Engineer: This site mixes exposed hydrocarbon with acidic side chains and open backbone, so a binder has to cover greasy surface without stranding polar groups. It belongs to a bacterial transcriptional regulator of the Cro/CI family.

The target sequence is: MLDTKGGQDTAMDTISAIKTRILRLCAERNITINKLATMSALPPSSVKNILYGKSTDPKISTIKKICDGLDMTLIDFFDAPEFENLEPEIK

The starting minibinder is: PSYEERLEMIEKRVKKALKEYKKEFKKAVDSGKYTLDELKEIREKLFMKLVEKIEDQGAEVIKIFINFTKFTRKLLEKFKAMMKANQ

Co-folded model of the target and the binder:
Amino acid sequence: MLDTKGGQDTAMDTISAIKTRILRLCAERNITINKLATMSALPPSSVKNILYGKSTDPKISTIKKICDGLDMTLIDFFDAPEFENLEPEIK
Amino acid sequence: PSYEERLEMIEKRVKKALKEYKKEFKKAVDSGKYTLDELKEIREKLFMKLVEKIEDQGAEVIKIFINFTKFTRKLLEKFKAMMKANQ
């Protein structure tokens, strides 16, 4: 029995929350995407791919670099309103 | 081990660690031994242990981090409410 589908929607919602969190942090600090990339020691393309690309799977190491650039902890990144209303695991 | 076998092993290890670290944090909160600031430090320490269990993986395992932060935040909010009630 291939009881495998359904989890894709939740993963997409998580990625949207990550994008929204990064964008809000940039807006709060009046930081451009290029400046965030510089602060994070990332290529601007890496940050743009997370925010605007169809690639849907940002790595935790990339998120950690963004947090380091913003001088915040990784747990502070995820402990935020953007992650409160993700699609519930209950169908 | 194949790529898929490696992913299964990581997923099992991370789920086990998630359960253990949530239990450990709850025990720390319930013990009455720690201040709010100390509990925040313990929370960060356990969170980073969880991060160490996850090799550089994508968004699907990030839900585990979100689960941990939501669980521990609820416990911290409950602890703060108890502290206000007790003055």

Analyst: Every structure and outcome here comes from a model, with no experimental test behind it. Each trial is compared with the parent, the best design so far, and a swap carries forward only if it ranks better.

Engineer: Binder K63, near the start of helix 3, rests against target T10. What does K63->P do?

Analyst: Predicted binding is greatly improved, and this becomes the parent. P63 meets target P88, and binder E44, F47 and I62 gain contacts while I66 and T69 lose some. Proline may suit the beginning of this helix while removing a long, charged side chain from the interface.

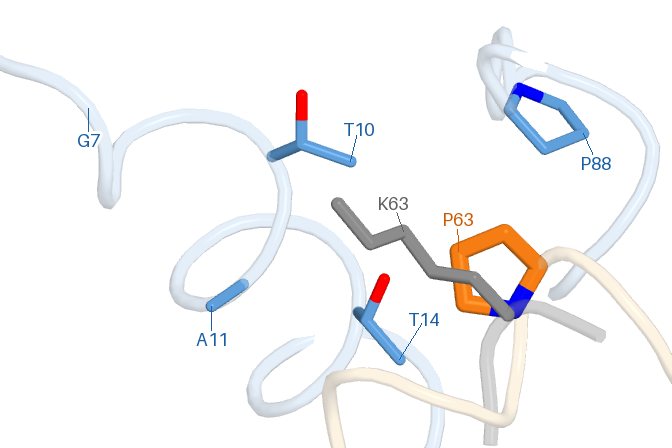
K63->P is shown with the old side chain in gray, the new one in orange, and target residues including T10, T14 and P88 in blue. These views use one predicted model apiece and draw its polar contacts as dashes; some don't hold up in repeat predictions, and the text doesn't count them.

Engineer: Next door, binder I64 only grazes target I90. How does I64->Y fare?

Analyst: Predicted affinity rises, so the swap stays. Y64 lies against target P88 and I90, probably because its broad ring reaches nonpolar loop surface that isoleucine hardly covers.

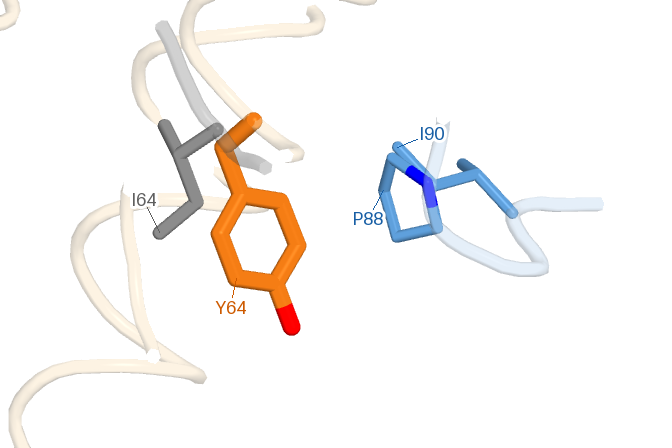
I64->Y is shown beside target P88 and I90.

Engineer: Binder F65, also in helix 3, contacts target I60 and F78. What about F65->L?

Analyst: It ranks better and joins the parent. L65 keeps target I60 but gives up F78, while binder V51 gains target I60, and binder L18 and K19 reach target I90. The smaller side chain may let the surrounding helices settle more comfortably.

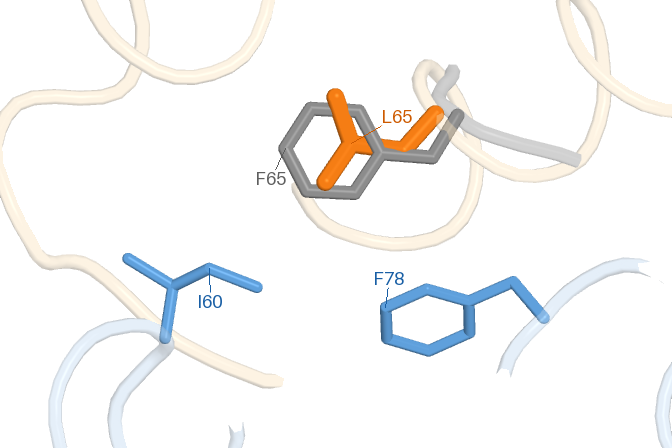
F65->L appears with target I60 and F78.

Engineer: Binder N67 hydrogen-bonds to target E87 and touches I90. What happens with N67->Y?

Analyst: Predicted binding is essentially unchanged, so N67 stays. The ring spreads across target E87, P88 and I90 without the hydrogen bond, perhaps an even trade.

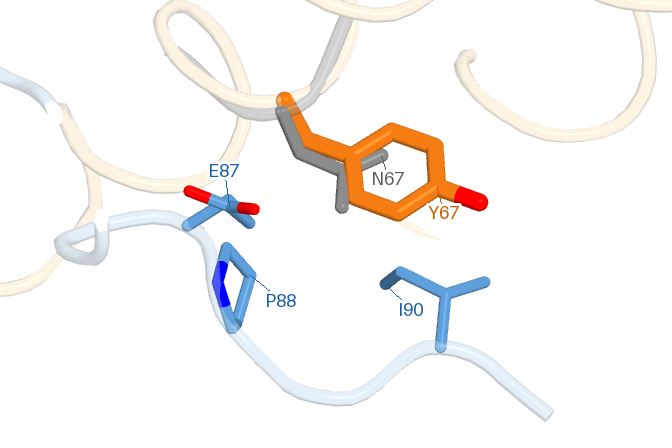
N67->Y is drawn with target E87, P88 and I90.

Engineer: In the binder's loop, A59 nestles against target A11, T14 and I15, and its backbone bonds to target D57. And A59->S?

Analyst: It is predicted to be tolerated. Serine keeps those contacts and adds a hydrogen bond to target D57, which may only repay the cost of taking its hydroxyl out of water.

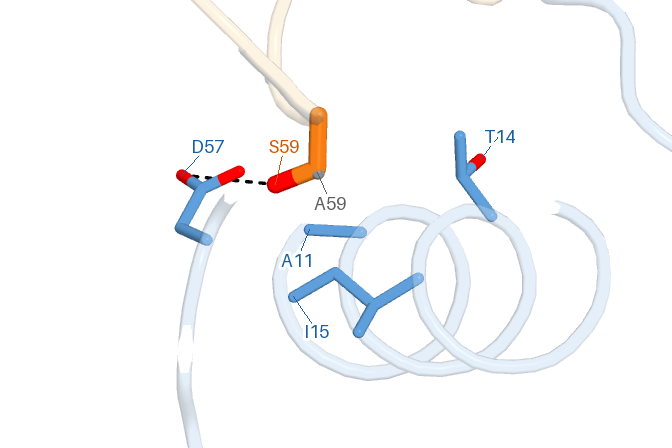
A59->S sits among target A11, T14, I15 and D57.

Engineer: Binder Q57, in the same loop, makes a backbone-to-backbone hydrogen bond with target I60. What follows from Q57->N?

Analyst: It ranks about level with the parent. The bond survives, presumably because it needs no particular side chain, although binder V51, D56 and L65 lose their packing against target I60.

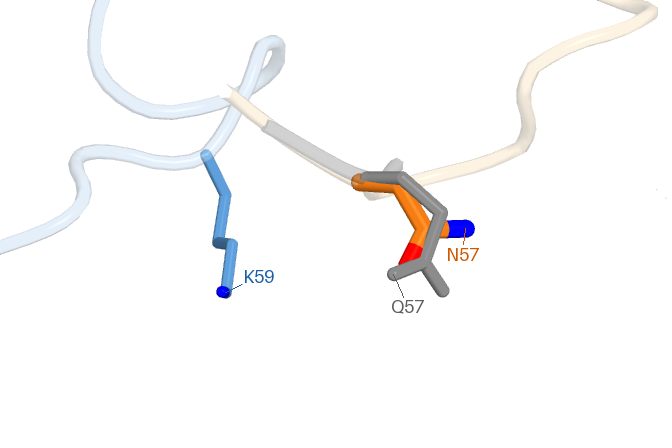
Q57->N is shown near target K59.

Engineer: Back at binder A59, against the target helix carrying A11 and I15, what does A59->N do?

Analyst: Predicted binding is reduced. N59 keeps the backbone bond and leans on target D57, but loses target T14. Since alanine and serine both fit, the amide is probably too bulky here.

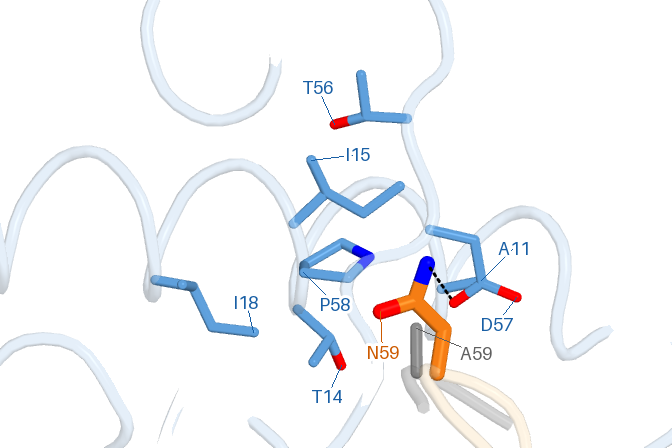
A59->N appears with target residues including A11, T14, I15 and D57.

Engineer: Binder T69, in helix 3, touches target I75. How does T69->K compare?

Analyst: Predicted affinity falls. Yet lysine keeps target I75, forms salt bridges with D79 and E84, and bonds to the backbone of F78, so the contacts don't explain the result. Possibly it competes with binder R73, which already pairs with those acids.

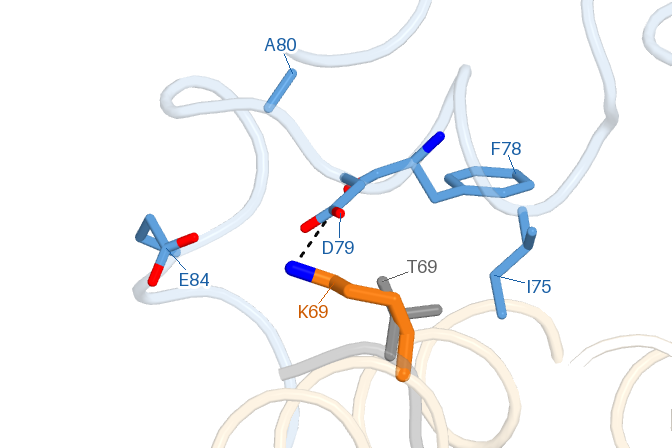
T69->K is drawn with target residues including I75, F78, D79 and E84.

Engineer: In helix 2, binder E44 lies against target T73. What about E44->N?

Analyst: Predicted binding holds roughly steady. N44 merely brushes target T73 and I75, suggesting that the original contact contributes little.

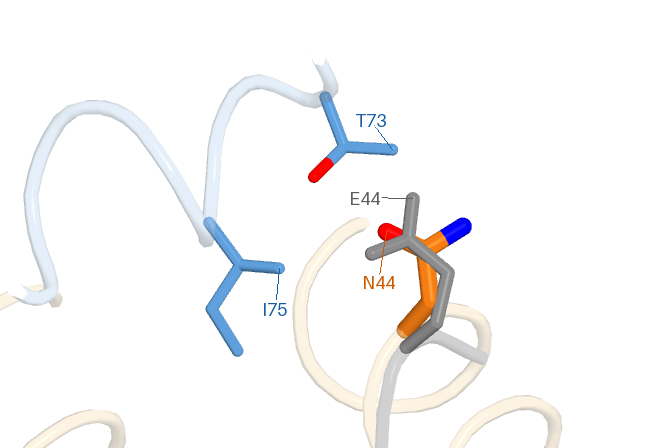
E44->N is shown beside target T73 and I75.

Engineer: Binder P63 sits against target P88. What comes of P63->D?

Analyst: The swap is predicted to impair binding. Aspartate keeps target P88 and hydrogen-bonds to target T14, but binder I62 loses its contact with that threonine. With lysine and aspartate both behind proline, a rigid, uncharged residue seems preferred.

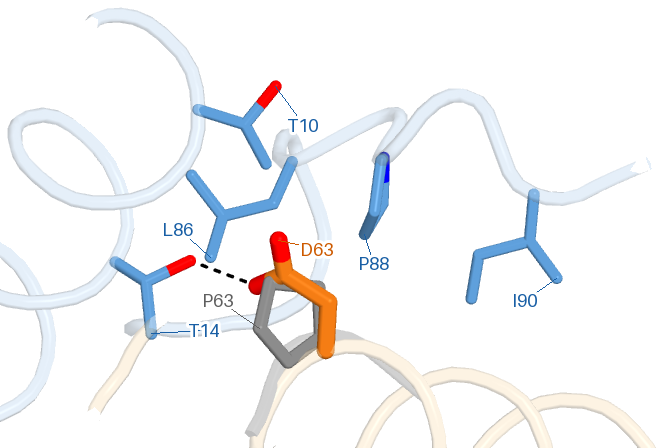
P63->D appears with target residues including T10, T14 and P88.

Engineer: The amide of binder N67 bonds to target E87. How does N67->D fare?

Analyst: It ranks about the same. D67 retains only target I90, so the bond to E87 looks dispensable, even when an acid replaces the amide.

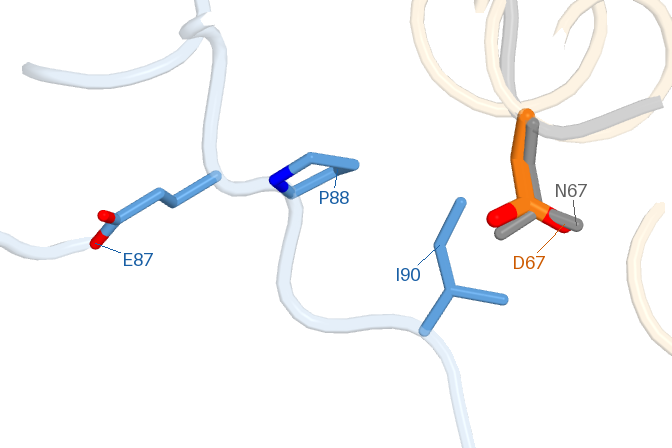
N67->D is shown near target E87, P88 and I90.

Engineer: In helix 1, binder K19 touches target I90 and bonds to the backbone of target K91. And K19->Y?

Analyst: Predicted affinity hardly moves. Tyrosine finds no lasting partner, and binder L18 also leaves target I90. The hold of helix 1 on the target's tail probably matters little.

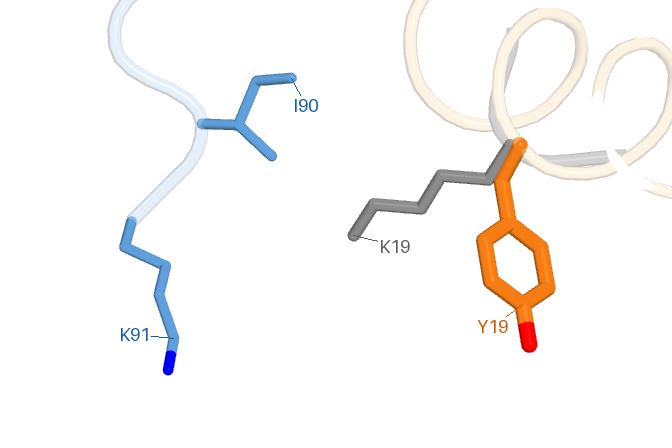
K19->Y is drawn beside target I90 and K91.

Engineer: Binder I66, in helix 3, meets target F83 and L86. What does I66->V do?

Analyst: This is predicted to be tolerated, without a gain. Valine keeps both contacts and also touches target F78, so a slightly smaller branched hydrocarbon apparently serves as well.

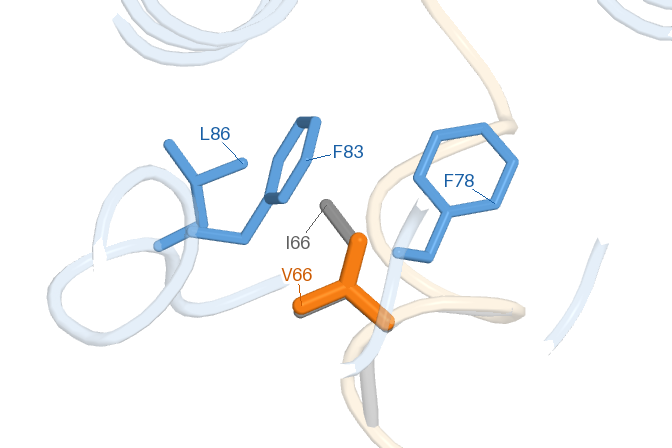
I66->V appears with target F78, F83 and L86.

Engineer: Binder loop residue D56 contacts target I60 and hydrogen-bonds to both the side chain and backbone of target S61. What happens with D56->F?

Analyst: It ranks worse. Phenylalanine touches target S61 but makes neither bond. Hydrocarbon is likely a poor substitute for a carboxylate that satisfies those polar groups.

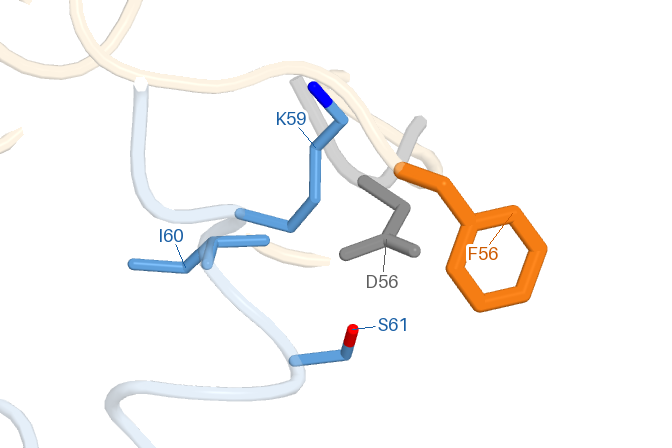
D56->F is shown with target K59, I60 and S61.

Engineer: Returning to binder N67, which contacts target E87 and I90, what about N67->K?

Analyst: Predicted binding is about unchanged. Lysine makes no persistent contact despite the nearby acid. Amide, aromatic, acidic and basic side chains all rank alike, suggesting a permissive position.

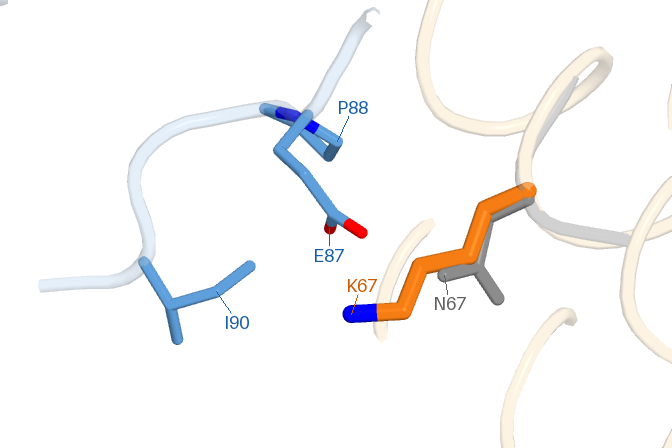
N67->K is drawn near target E87, P88 and I90.

Engineer: Binder Q57 holds target I60 through its backbone. How does Q57->E compare?

Analyst: It comes out level with the parent. The backbone bond persists, as with asparagine, which again suggests that the main chain does the work.

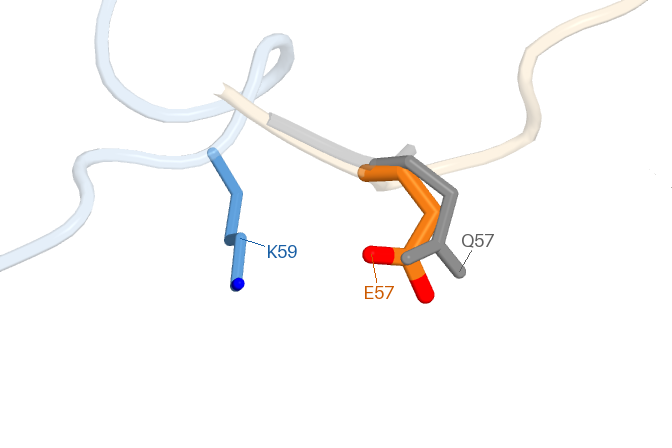
Q57->E appears beside target K59.

Engineer: Binder K19 reaches target I90 and K91. What follows from K19->S?

Analyst: Serine is predicted to be tolerated. Like tyrosine, it has no stable contact with the target, supporting the inference that the lysine's interactions are optional.

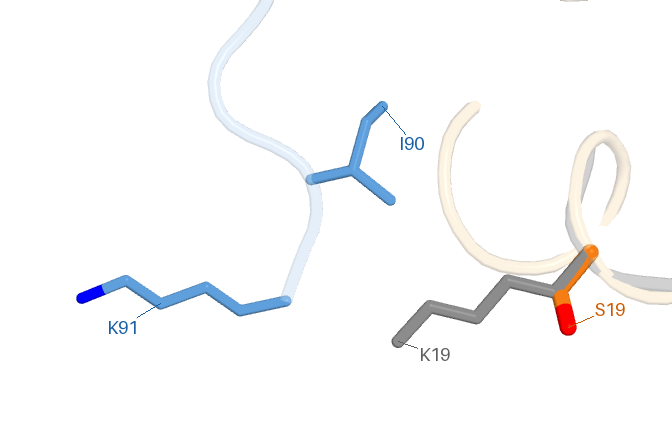
K19->S is shown with target I90 and K91.

Engineer: Binder F47, in helix 2, rests on target L74 and I75. What does F47->R do?

Analyst: It is predicted to be severely damaging. The binder can no longer be placed reliably on the target, so no new contacts can be described. A likely cause is putting a charge where the ring covered a hydrophobic patch.

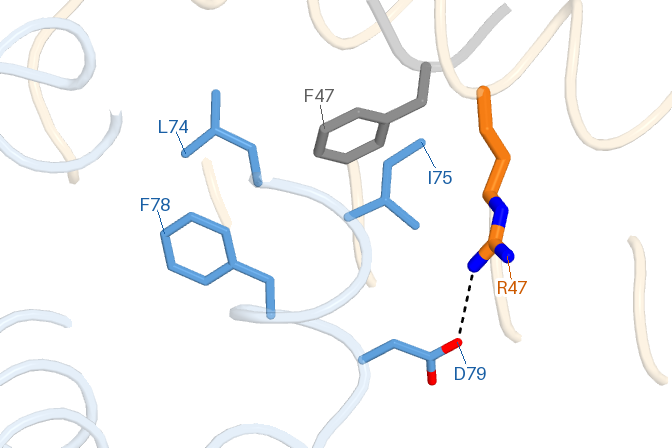
F47->R is drawn with target L74, I75, F78 and D79.

Engineer: Which design ranks best overall?

Analyst: The one carrying K63->P + I64->Y + F65->L. It ranks far better than the start, and its interface is predicted with confidence.

Its sequence is: PSYEERLEMIEKRVKKALKEYKKEFKKAVDSGKYTLDELKEIREKLFMKLVEKIEDQGAEVIPYLINFTKFTRKLLEKFKAMMKANQ

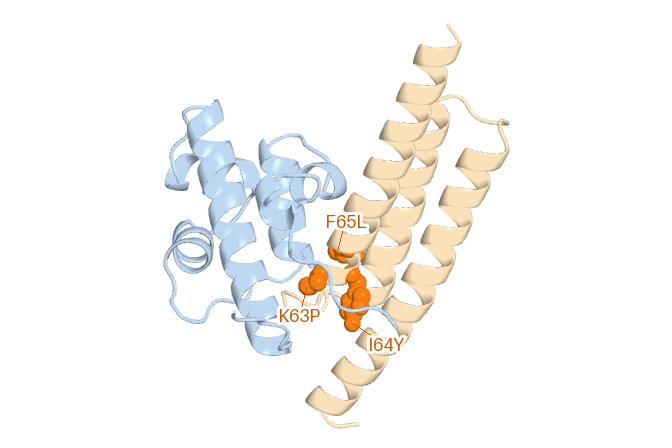
The whole final complex shows the target in pale blue and the binder in pale orange, with side chains that differ from the start as orange spheres.

Engineer: So what does this target want from a binder?

Analyst: The predictions favor nonpolar cover for target I60, L74, I75, F78 and F83, supplied by binder F47, V51, I62, L65 and I66. Bigger is not always better: leucine beats phenylalanine at binder position 65, and valine suffices at 66. Proline at 63 and tyrosine at 64 are favored against target P88.

In the binder's loop, they favor aspartate at 56 to bond with target S61, a backbone bond from 57 to target I60, and a small residue at 59. Binder R43, K70 and R73 pair with the target's acids in the model, though no trial tests their worth. Binder positions 19, 44 and 67 accept every swap tried.

On the binder, the predictions argue against charge at 63, a larger side chain such as asparagine at 59, phenylalanine at 56, lysine at 69 and, above all, arginine in place of F47.